Biochemist: What are we starting from?

Structural biologist: A 66-residue helical minibinder against an archaeal DUF655 domain-containing protein. All structures and binding effects here are computed, with none measured at the bench.

Target: MQKERQQRAKEEQVIVLDFLKNGYASDSRPFHQKEPIIQVIGKSHFVLLELVAKQGKNFKPHDEVYIGDDERPDIVYIKGALPTNKLTQTAKRELNFIVEKLVTDNEEKYIQFYNNSGPISLRSHQLELLPGIGKKHTREILEQRSIEPFNSFDEIKERVKAVPNPKKAIIDRILQELDDKDRYKLFVRV

Starting binder: MTEEEVIEEIIEVLKEELTEEEIEEVRRFRREVGNLEKLKNLLFIARIFGPRSLKEWLEAFKEARR

Folding the sequences together gives this model.
Amino acid sequence: MQKERQQRAKEEQVIVLDFLKNGYASDSRPFHQKEPIIQVIGKSHFVLLELVAKQGKNFKPHDEVYIGDDERPDIVYIKGALPTNKLTQTAKRELNFIVEKLVTDNEEKYIQFYNNSGPISLRSHQLELLPGIGKKHTREILEQRSIEPFNSFDEIKERVKAVPNPKKAIIDRILQELDDKDRYKLFVRV
Amino acid sequence: MTEEEVIEEIIEVLKEELTEEEIEEVRRFRREVGNLEKLKNLLFIARIFGPRSLKEWLEAFKEARR
């Protein structure tokens, strides 16, 4: 109803993908050469961000950084959205592992997606957007969830034999959404 | 979007949270930033993180120019 004005897609906790102690190598301007950069992904909405680190701080992939409205011990400011073409090779590799961990650690959220997802149109369903899940698989998922809601990824795997890796389908979809700004968003907010 | 349109959108998003003086400061920064990509990034910050993060960004921009 009037929720749009009340719901900023704020990230409060982010996960480090890479730390560029001396900033971006491609930028020769004096200011940017001295600005330490943290490439991060948001825990709640997978928002990719560039942060400027406080002097003397060090970070490694998988570290957690606070960017909420309270005191921020690790950063000077949020520099902006992080386009995927600016991800370092380290960040690209770590992104896959970090998304997998975030999905694994938040299983209930994605089980609720399997249980509660709905149609996109008269001819398509949100489940069909998951890699490896077509109309036949979607029908089976819908039939099984109507009998009893799923409680885990393992339960989906057991009850819907045609879908052997329901967790991987979620992970792969999130990665697809991060890589393509024009793709319909199930999980990634921008 | 033009630079002017982006600045007015930033102001529209934040007008309930900024004073008139702060709004005029944001308008002055359009020319000082002088880059459409940077202004669009500022709009992203304003929409997602609100006026505190915008002000921090602008302060960092001003410090870089000293």
């Amino acid at each position: 109803m009037q929720k749009e004005r009340q719901q900023r897609a704020k990230e409060e906790q982010v996960i480090v993908l890479d730390f560029l102690k001396n900033g971006y190598a491609s930028d020769s301007r004096p200011f940017h050469q001295k600005e330490p950069i943290i490439q991060v992904i948001g825990k709640s909405h997978f928002v990719l961000l560039e942060l400027v680190a406080k002097q003397g701080k060090n970070f490694k992939p998988h570290d957690e950084v606070y960017i909420g409205d309270d005191e921020r011990p690790d950063i000077v400011y949020i520099k902006g959205a992080l386009p995927t073409n600016k991800l370092t090779q380290t960040a690209k590799r770590e992104l896959n592992f970090i998304v997998e961990k975030l999905v694994t650690d938040n299983e209930e959220k994605y089980i609720q997606f399997y249980n509660n997802s709905g149609p996109i149109s008269l001819r398509s369903h949100q489940l069909e957007l998951l890699p490896g899940i077509g109309k036949k698989h979607t029908r089976e998922i819908l039939e099984q969830r109507s009998i009893e809601p799923f409680n885990s990824f393992d339960e989906i795997k057991e009850r819907v034999k045609a879908v052997p890796n329901p967790k991987k389908a979620i992970i792969d979809r999130i990665l697809q959404e991060l890589d393509d700004k024009d793709r319909y968003k199930l999980f990634v907010r921008v | 979007m033009t630079e002017e349109e982006v600045i007015e959108e930033i102001i529209e998003v934040l007008k309930e949270e900024l004073t008139e003086e702060e709004i005029e400061e944001v308008r002055r920064f359009r020319r000082e930033v002088g880059n459409l990509e940077k202004l669009k990034n500022l709009l992203f910050i304003a929409r997602i993180f609100g006026p505190r993060s915008l002000k921090e960004w602008l302060e960092a921009f001003k410090e870089a120019r000293r």

On the binder's third helix, Phe44, Ile45 and Phe49 cover a hydrophobic patch formed by target Leu49, Ile67, Ile78, Gly80 and Ala81, while Asn41 hydrogen-bonds to the strand backbone. On its fourth helix, Trp57 and Ala60 rest on target Tyr77, and Arg52, Ser53 and Glu56 surround target Arg72. Binder Glu17 and Arg47 hold target Arg8.

Biochemist: Taking that as the baseline, how would you characterise the impact of Phe44→Thr/Phe49→Met on the bound state?

Structural biologist: It is predicted to be greatly destabilised. Thr44 keeps only target Ala81, losing Leu49 and Gly80. Met49 also leaves target Leu49, though it reaches Glu11. Removing both rings probably uncovers the hydrophobic patch.

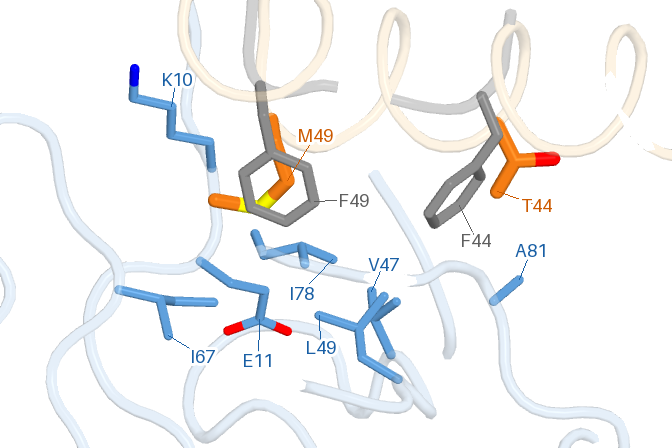
Phe44→Thr/Phe49→Met near target Leu49, Ile78 and Ala81, with old side chains gray, new ones orange and target residues blue. These views use one predicted model apiece and draw its polar contacts as dashes; the description keeps to bonds found in a majority of the models.

Biochemist: Does Lys38→Tyr/Phe44→Gln/Arg52→Asp weaken or strengthen the grip?

Structural biologist: It weakens the predicted grip severely, and no reliable placement emerges. Binder Lys38 has no lasting contact to lose, but Gln44 puts a polar group on the patch, and Asp52 cannot replace arginine's hydrogen bonds to the backbone of target Asp69 and Asp70. Either could be responsible.

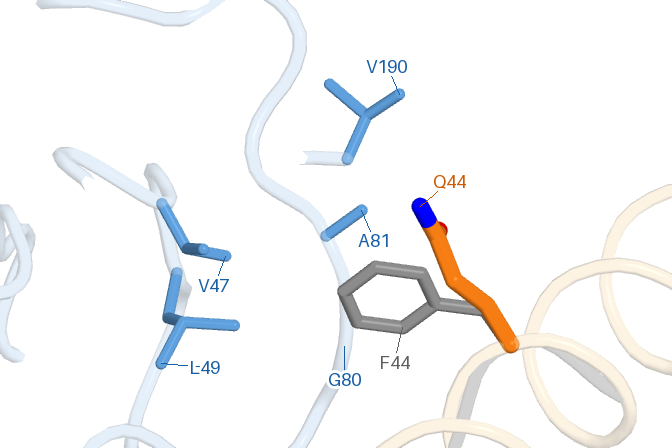
Phe44→Gln laid onto the baseline pose, near target Leu49, Gly80 and Ala81.

Biochemist: What's the effect of Lys38→Ser/Trp57→Glu/Ala60→Trp on binding?

Structural biologist: Negative, strongly so in the prediction, with the binder's position left uncertain. Glu57 removes the ring lying on target Tyr77 and Lys79, and Trp60 may be too bulky where alanine meets Tyr77.

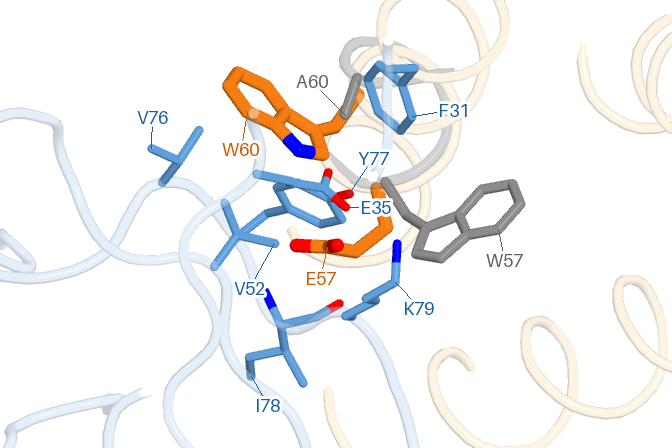
Trp57→Glu/Ala60→Trp laid onto the baseline pose, near target Tyr77 and Lys79.

Biochemist: Were the binder to carry Val13→Met/Glu17→Val/Phe49→Tyr, how would it fare?

Structural biologist: Likely far worse than the baseline. Tyr49 keeps the ring's contacts and adds target Lys10 and a hydrogen bond to the Glu11 backbone. However, Met13 touches nothing steadily, Val17 loses the salt bridge to target Arg8, and binder Arg47 releases Arg8 too. The new contacts apparently don't compensate.

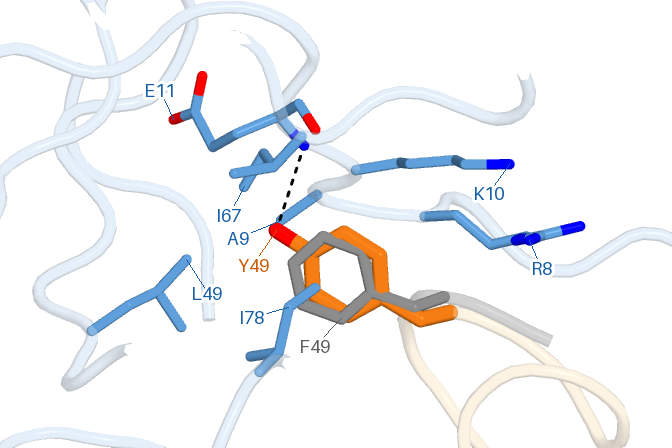
Phe49→Tyr among target Lys10, Glu11, Leu49 and Ile78.

Biochemist: Would you tag Val33→Ser/Ile48→Gln/Trp57→Phe as better, worse or a tie?

Structural biologist: Better, as predicted, so it becomes the baseline. Phe57 still lies on target Tyr77 and Lys79, without tryptophan's hydrogen bond to the Lys79 backbone. Gln48 brushes target Lys10, Arg189 and Val190, and Ser33 is off the interface. Binder Glu17 loses its salt bridge, so the contacts don't explain the gain.

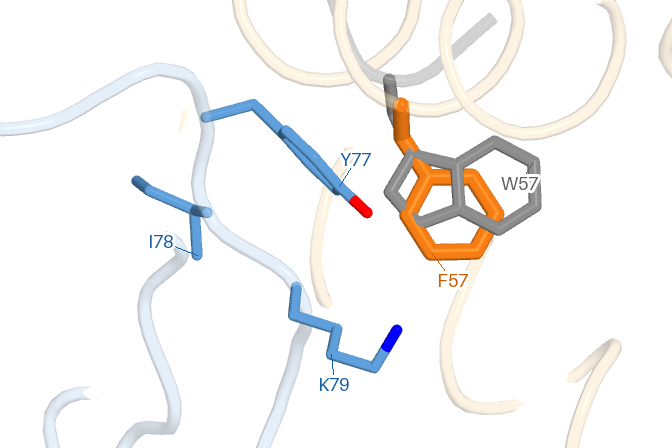
Trp57→Phe beside target Tyr77 and Lys79.

Biochemist: What does Glu9→Asp/Phe49→Tyr/Arg52→Ala do to the bound state?

Structural biologist: It is heavily destabilised in the model. Ala52 gives up arginine's hold on target Asp69, Asp70 and Arg72. Tyr49 again bonds to the target's Glu11 backbone but leaves Ile67, while Asp9 makes no contact. Both tyrosine designs suffer, though each also loses a polar anchor.

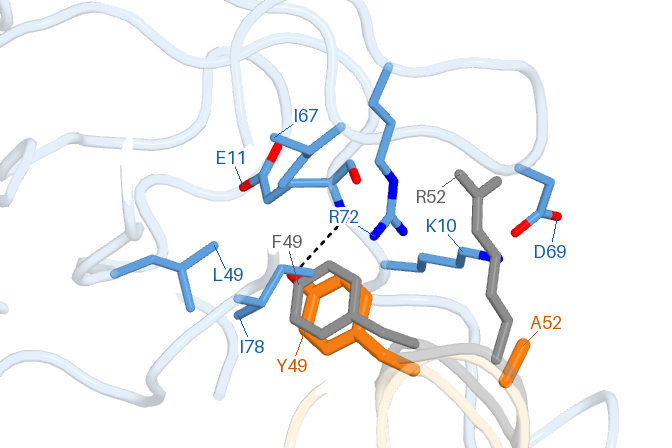
Phe49→Tyr/Arg52→Ala near target Glu11, Ile67, Asp69 and Arg72.

Biochemist: Is the grip stronger or weaker with Phe44→Leu/Ile45→Ser?

Structural biologist: Much weaker, by prediction, and no dependable pose is found. In the baseline, Phe44 spans target Val47, Leu49, Gly80 and Ala81, and Ile45 covers Gly80. Glycine has no side chain, so the binder presumably must supply the bulk, and both mutations reduce it.

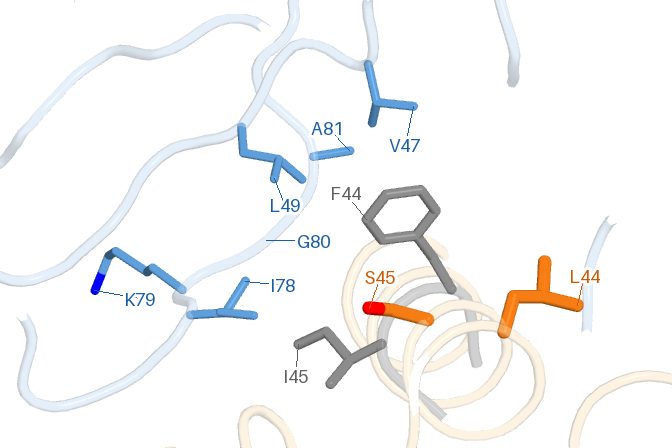
Phe44→Leu/Ile45→Ser laid onto the baseline pose, near target Leu49, Gly80 and Ala81.

Biochemist: What effect does Ile7→Val/Ser53→Asp have?

Structural biologist: Positive, in the computed binding, and this design is the new baseline. Serine's hydrogen bond to target Arg72 becomes a salt bridge, and Asp53 also nestles against target Ile78. Val7 is away from the target, so aspartate is the likelier cause, though the two change together.

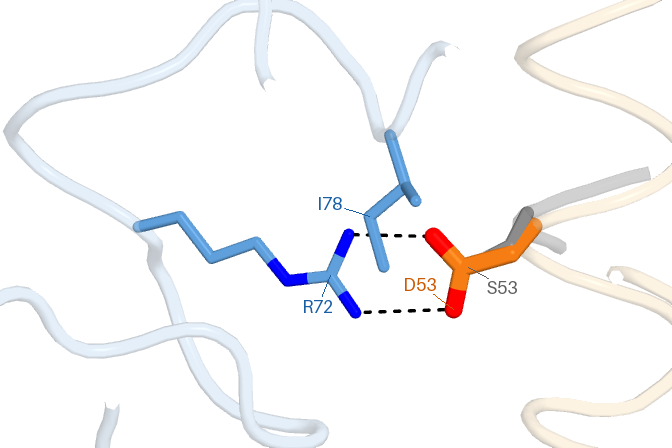
Ser53→Asp beside target Arg72 and Ile78.

Biochemist: How would a binder with Phe44→Leu/Gln48→Ala fare?

Structural biologist: It is expected to do far worse. Leu44 keeps only Ala81 of the ring's four target partners, suggesting that hydrophobicity without breadth is insufficient. Ala48 also loses what glutamine provides in this baseline: contact with target Arg189 and a hydrogen bond to the Val190 backbone.

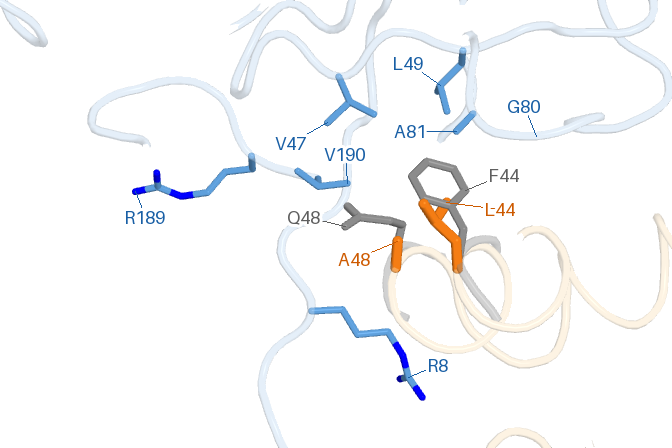
Phe44→Leu/Gln48→Ala near target Leu49, Ala81, Arg189 and Val190.

Biochemist: Better, worse or a tie for Asn41→Ala/Arg47→Ile?

Structural biologist: Worse, by a wide predicted margin. Ala41 cannot make asparagine's hydrogen bonds to the backbone of target Lys79 and Ala81, and binder Phe44, Ile45 and Asp53 each shed a contact. Ile47 gains a backbone hydrogen bond to target Arg8, yet the amide at 41 seems to matter more, perhaps by aligning the helix.

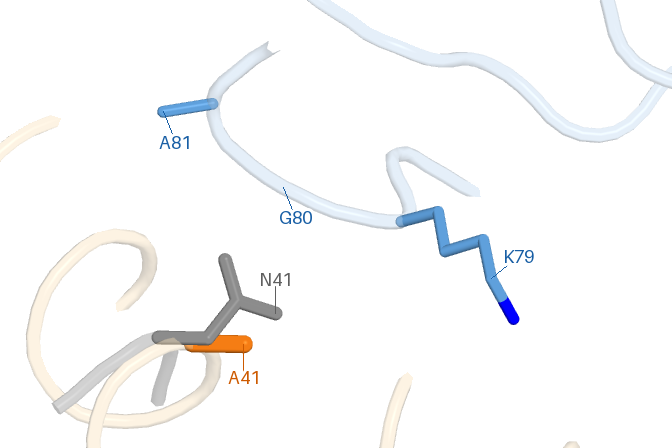
Asn41→Ala beside target Lys79, Gly80 and Ala81.

Biochemist: How does the bound state respond to Arg30→Gly/Lys40→Met/Lys62→Arg?

Structural biologist: It is predicted to be destabilised. None of these positions steadily touches the target before or after, yet binder Asn41 loses both hydrogen bonds and Phe44 leaves target Val47. The effect looks indirect; glycine may loosen the second helix.

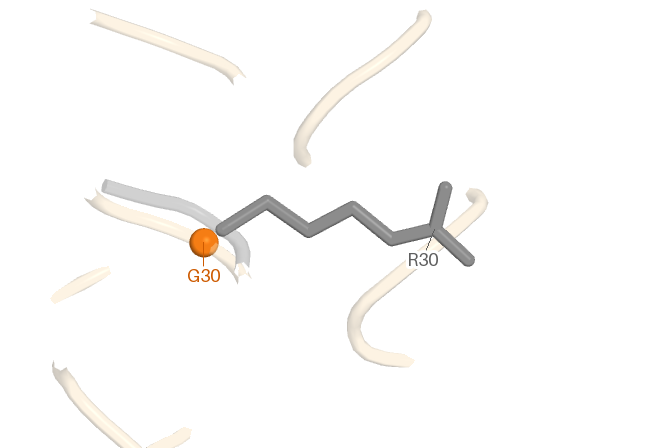
Arg30→Gly, with no target residue close enough to draw.

Biochemist: Does Asp53→Tyr/Ala60→Ile tighten or loosen the grip?

Structural biologist: It loosens the modelled grip greatly. Tyr53 hydrogen-bonds to target Arg72 and the backbone of Ile67 and Gly68, but the salt bridge is gone, and binder Arg52 releases target Asp70. Ile60 still meets target Tyr77. The lost charge or added bulk could outweigh the new bonds.

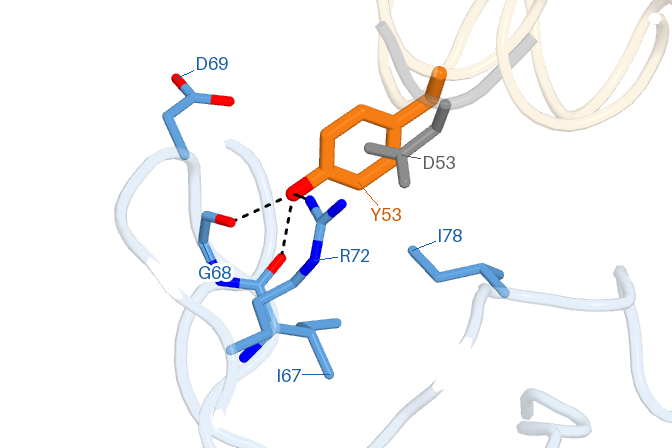
Asp53→Tyr among target Ile67, Gly68, Arg72 and Ile78.

Biochemist: And a verdict on Asn41→Arg/Asp53→Tyr/Ala60→Met?

Structural biologist: Negative, sharply so in the prediction, with no trustworthy pose. The design replaces the amide that holds the target's strand and the charge that pairs with its Arg72, and enlarges the residue facing its Tyr77. Their shares can't be separated.

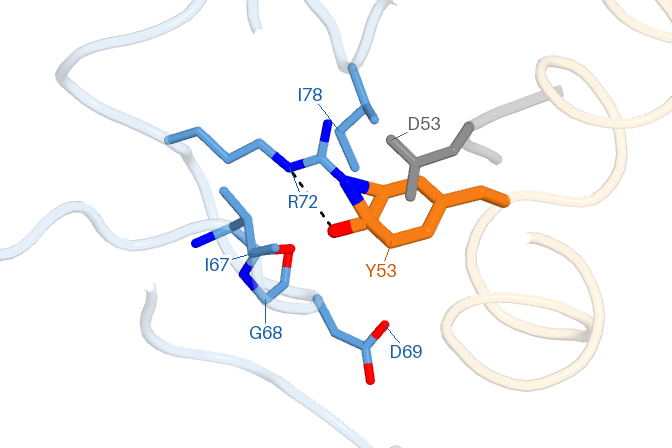
Asp53→Tyr near target Ile67, Arg72 and Ile78.

Biochemist: Were it to carry Lys38→Glu/Lys40→Met, how would the binder compare?

Structural biologist: Likely worse than the baseline. Neither lysine has a steady target partner. Glu38 only grazes target Arg29, Met40 stays clear, and binder Glu17 gains a salt bridge to target Arg5. These contacts leave the decline unexplained, although both designs with Met40 fall back.

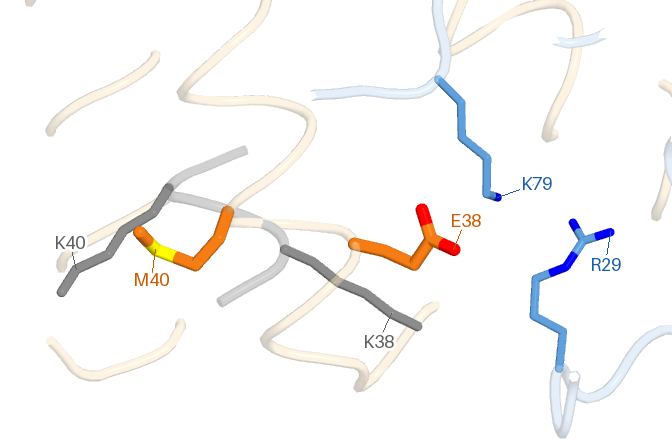
Lys38→Glu/Lys40→Met near target Arg29 and Lys79.

Biochemist: Which tag fits Phe49→Leu/Phe61→Trp: better, worse or tie?

Structural biologist: A predicted tie, so the baseline stays. The new leucine keeps the backbone hydrogen bond to target Lys10 and still covers target Leu49 and Ile78, losing only Ile67. Trp61, like the phenylalanine before it, is off the interface. Binder position 49 apparently needn't be aromatic.

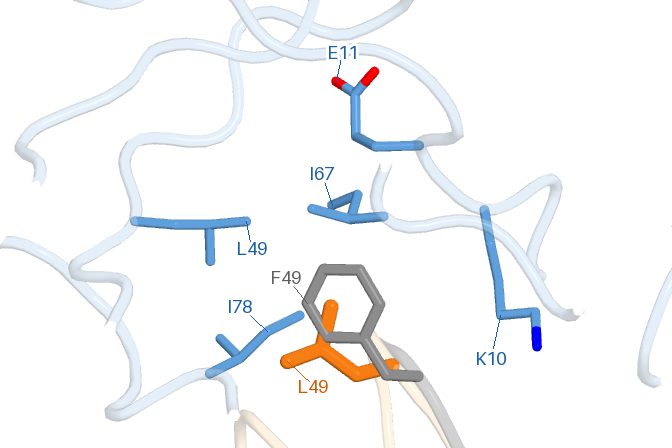
Phe49→Leu near target Lys10, Leu49, Ile67 and Ile78.

Biochemist: How would you describe the bound state with Asp53→Glu/Ala60→Ser?

Structural biologist: Greatly destabilised, according to the model. Glu53 keeps the salt bridge to target Arg72 and adds a hydrogen bond to the Ile78 backbone, while Ser60 stays on target Tyr77. Binder Arg52 trades its bond to target Asp70 for a salt bridge with Asp69. The contacts don't explain so large a loss, but charge at 53 seems insufficient by itself.

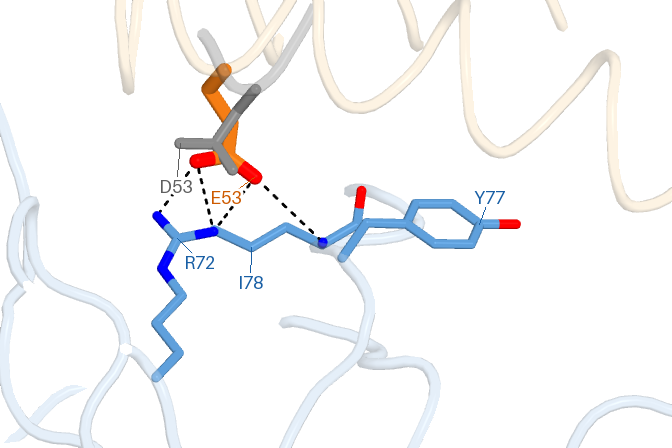
Asp53→Glu beside target Arg72, Tyr77 and Ile78.

Biochemist: Does Gln48→Met/Glu56→Asp weaken or strengthen the grip?

Structural biologist: Neither: the predicted grip is essentially unchanged, and the baseline stands. Met48 keeps target Arg189 and swaps the Val190 hydrogen bond for contact with Val47. The shorter Asp56 loses its salt bridge to target Arg72. Either that bridge is dispensable or methionine offsets its loss.

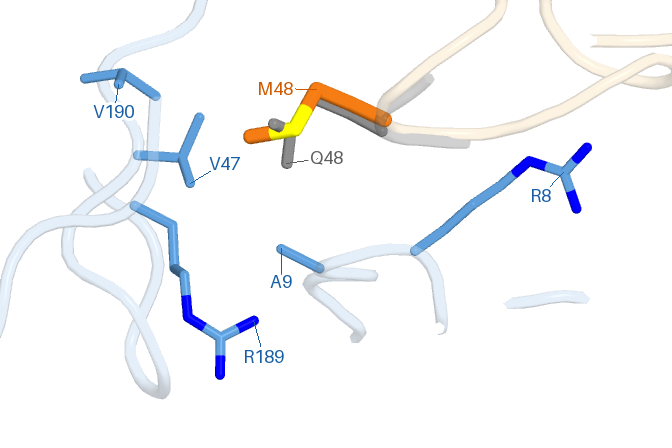
Gln48→Met near target Val47, Arg189 and Val190.

Biochemist: What's the effect of Arg47→Asn/Asp53→Asn?

Structural biologist: Negative, and the predicted loss is large. Position 47 only skims target Arg8 with either residue. Asn53 has nearly aspartate's shape and hydrogen-bonds to target Arg72 and the Ile78 backbone, but forms no salt bridge. That suggests the charge matters, though Asn47 may contribute.

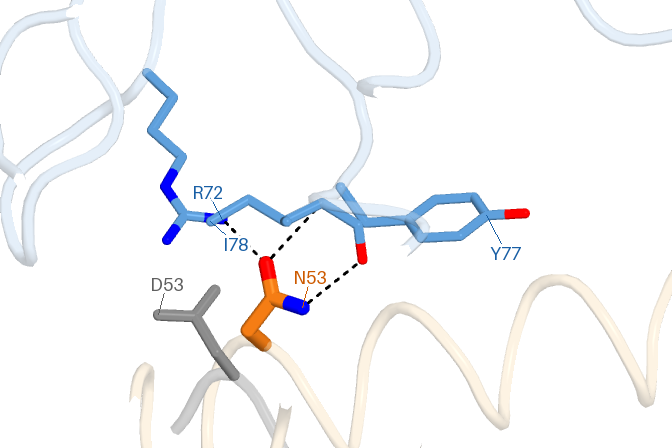
Asp53→Asn beside target Arg72, Tyr77 and Ile78.

Biochemist: Which design comes out best overall?

Structural biologist: The one carrying Ile7→Val/Val33→Ser/Ile48→Gln/Ser53→Asp/Trp57→Phe. It is predicted to bind better than the start, with a confidently modelled interface.

Final binder: MTEEEVVEEIIEVLKEELTEEEIEEVRRFRRESGNLEKLKNLLFIARQFGPRDLKEFLEAFKEARR

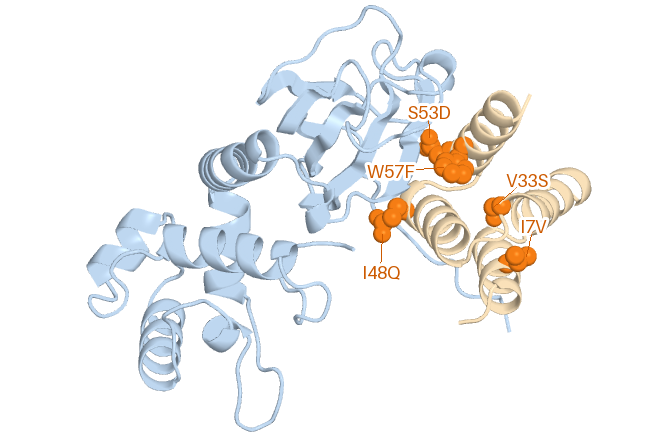
The whole final complex, with the target pale blue, the binder pale orange and side chains that differ from the start as orange spheres.

Biochemist: So what does this target want from a binder?

Structural biologist: Every design combines mutations, so single-position preferences are inferences. The predictions favor broad hydrophobic cover over the target's strands from binder Phe44, Ile45 and Phe49, with leucine apparently tolerated at 49. Beside target Tyr77, they favor a ring at 57 and alanine at 60. The preferred polar anchors are Asn41 on the strand backbone, Arg52 on the target's Asp69–Asp70 loop, and a short acid, Asp53, against target Arg72. Positions 48 and 56 look more forgiving, with glutamine or methionine at 48 reaching target Arg189.

They disfavor smaller or polar residues at 44, tyrosine at 49, replacing Asn41, Arg52 or Ala60, and longer or neutral residues at 53. Even changes outside the interface can cost predicted binding, and extra hydrogen bonds are no reason to give up these anchors.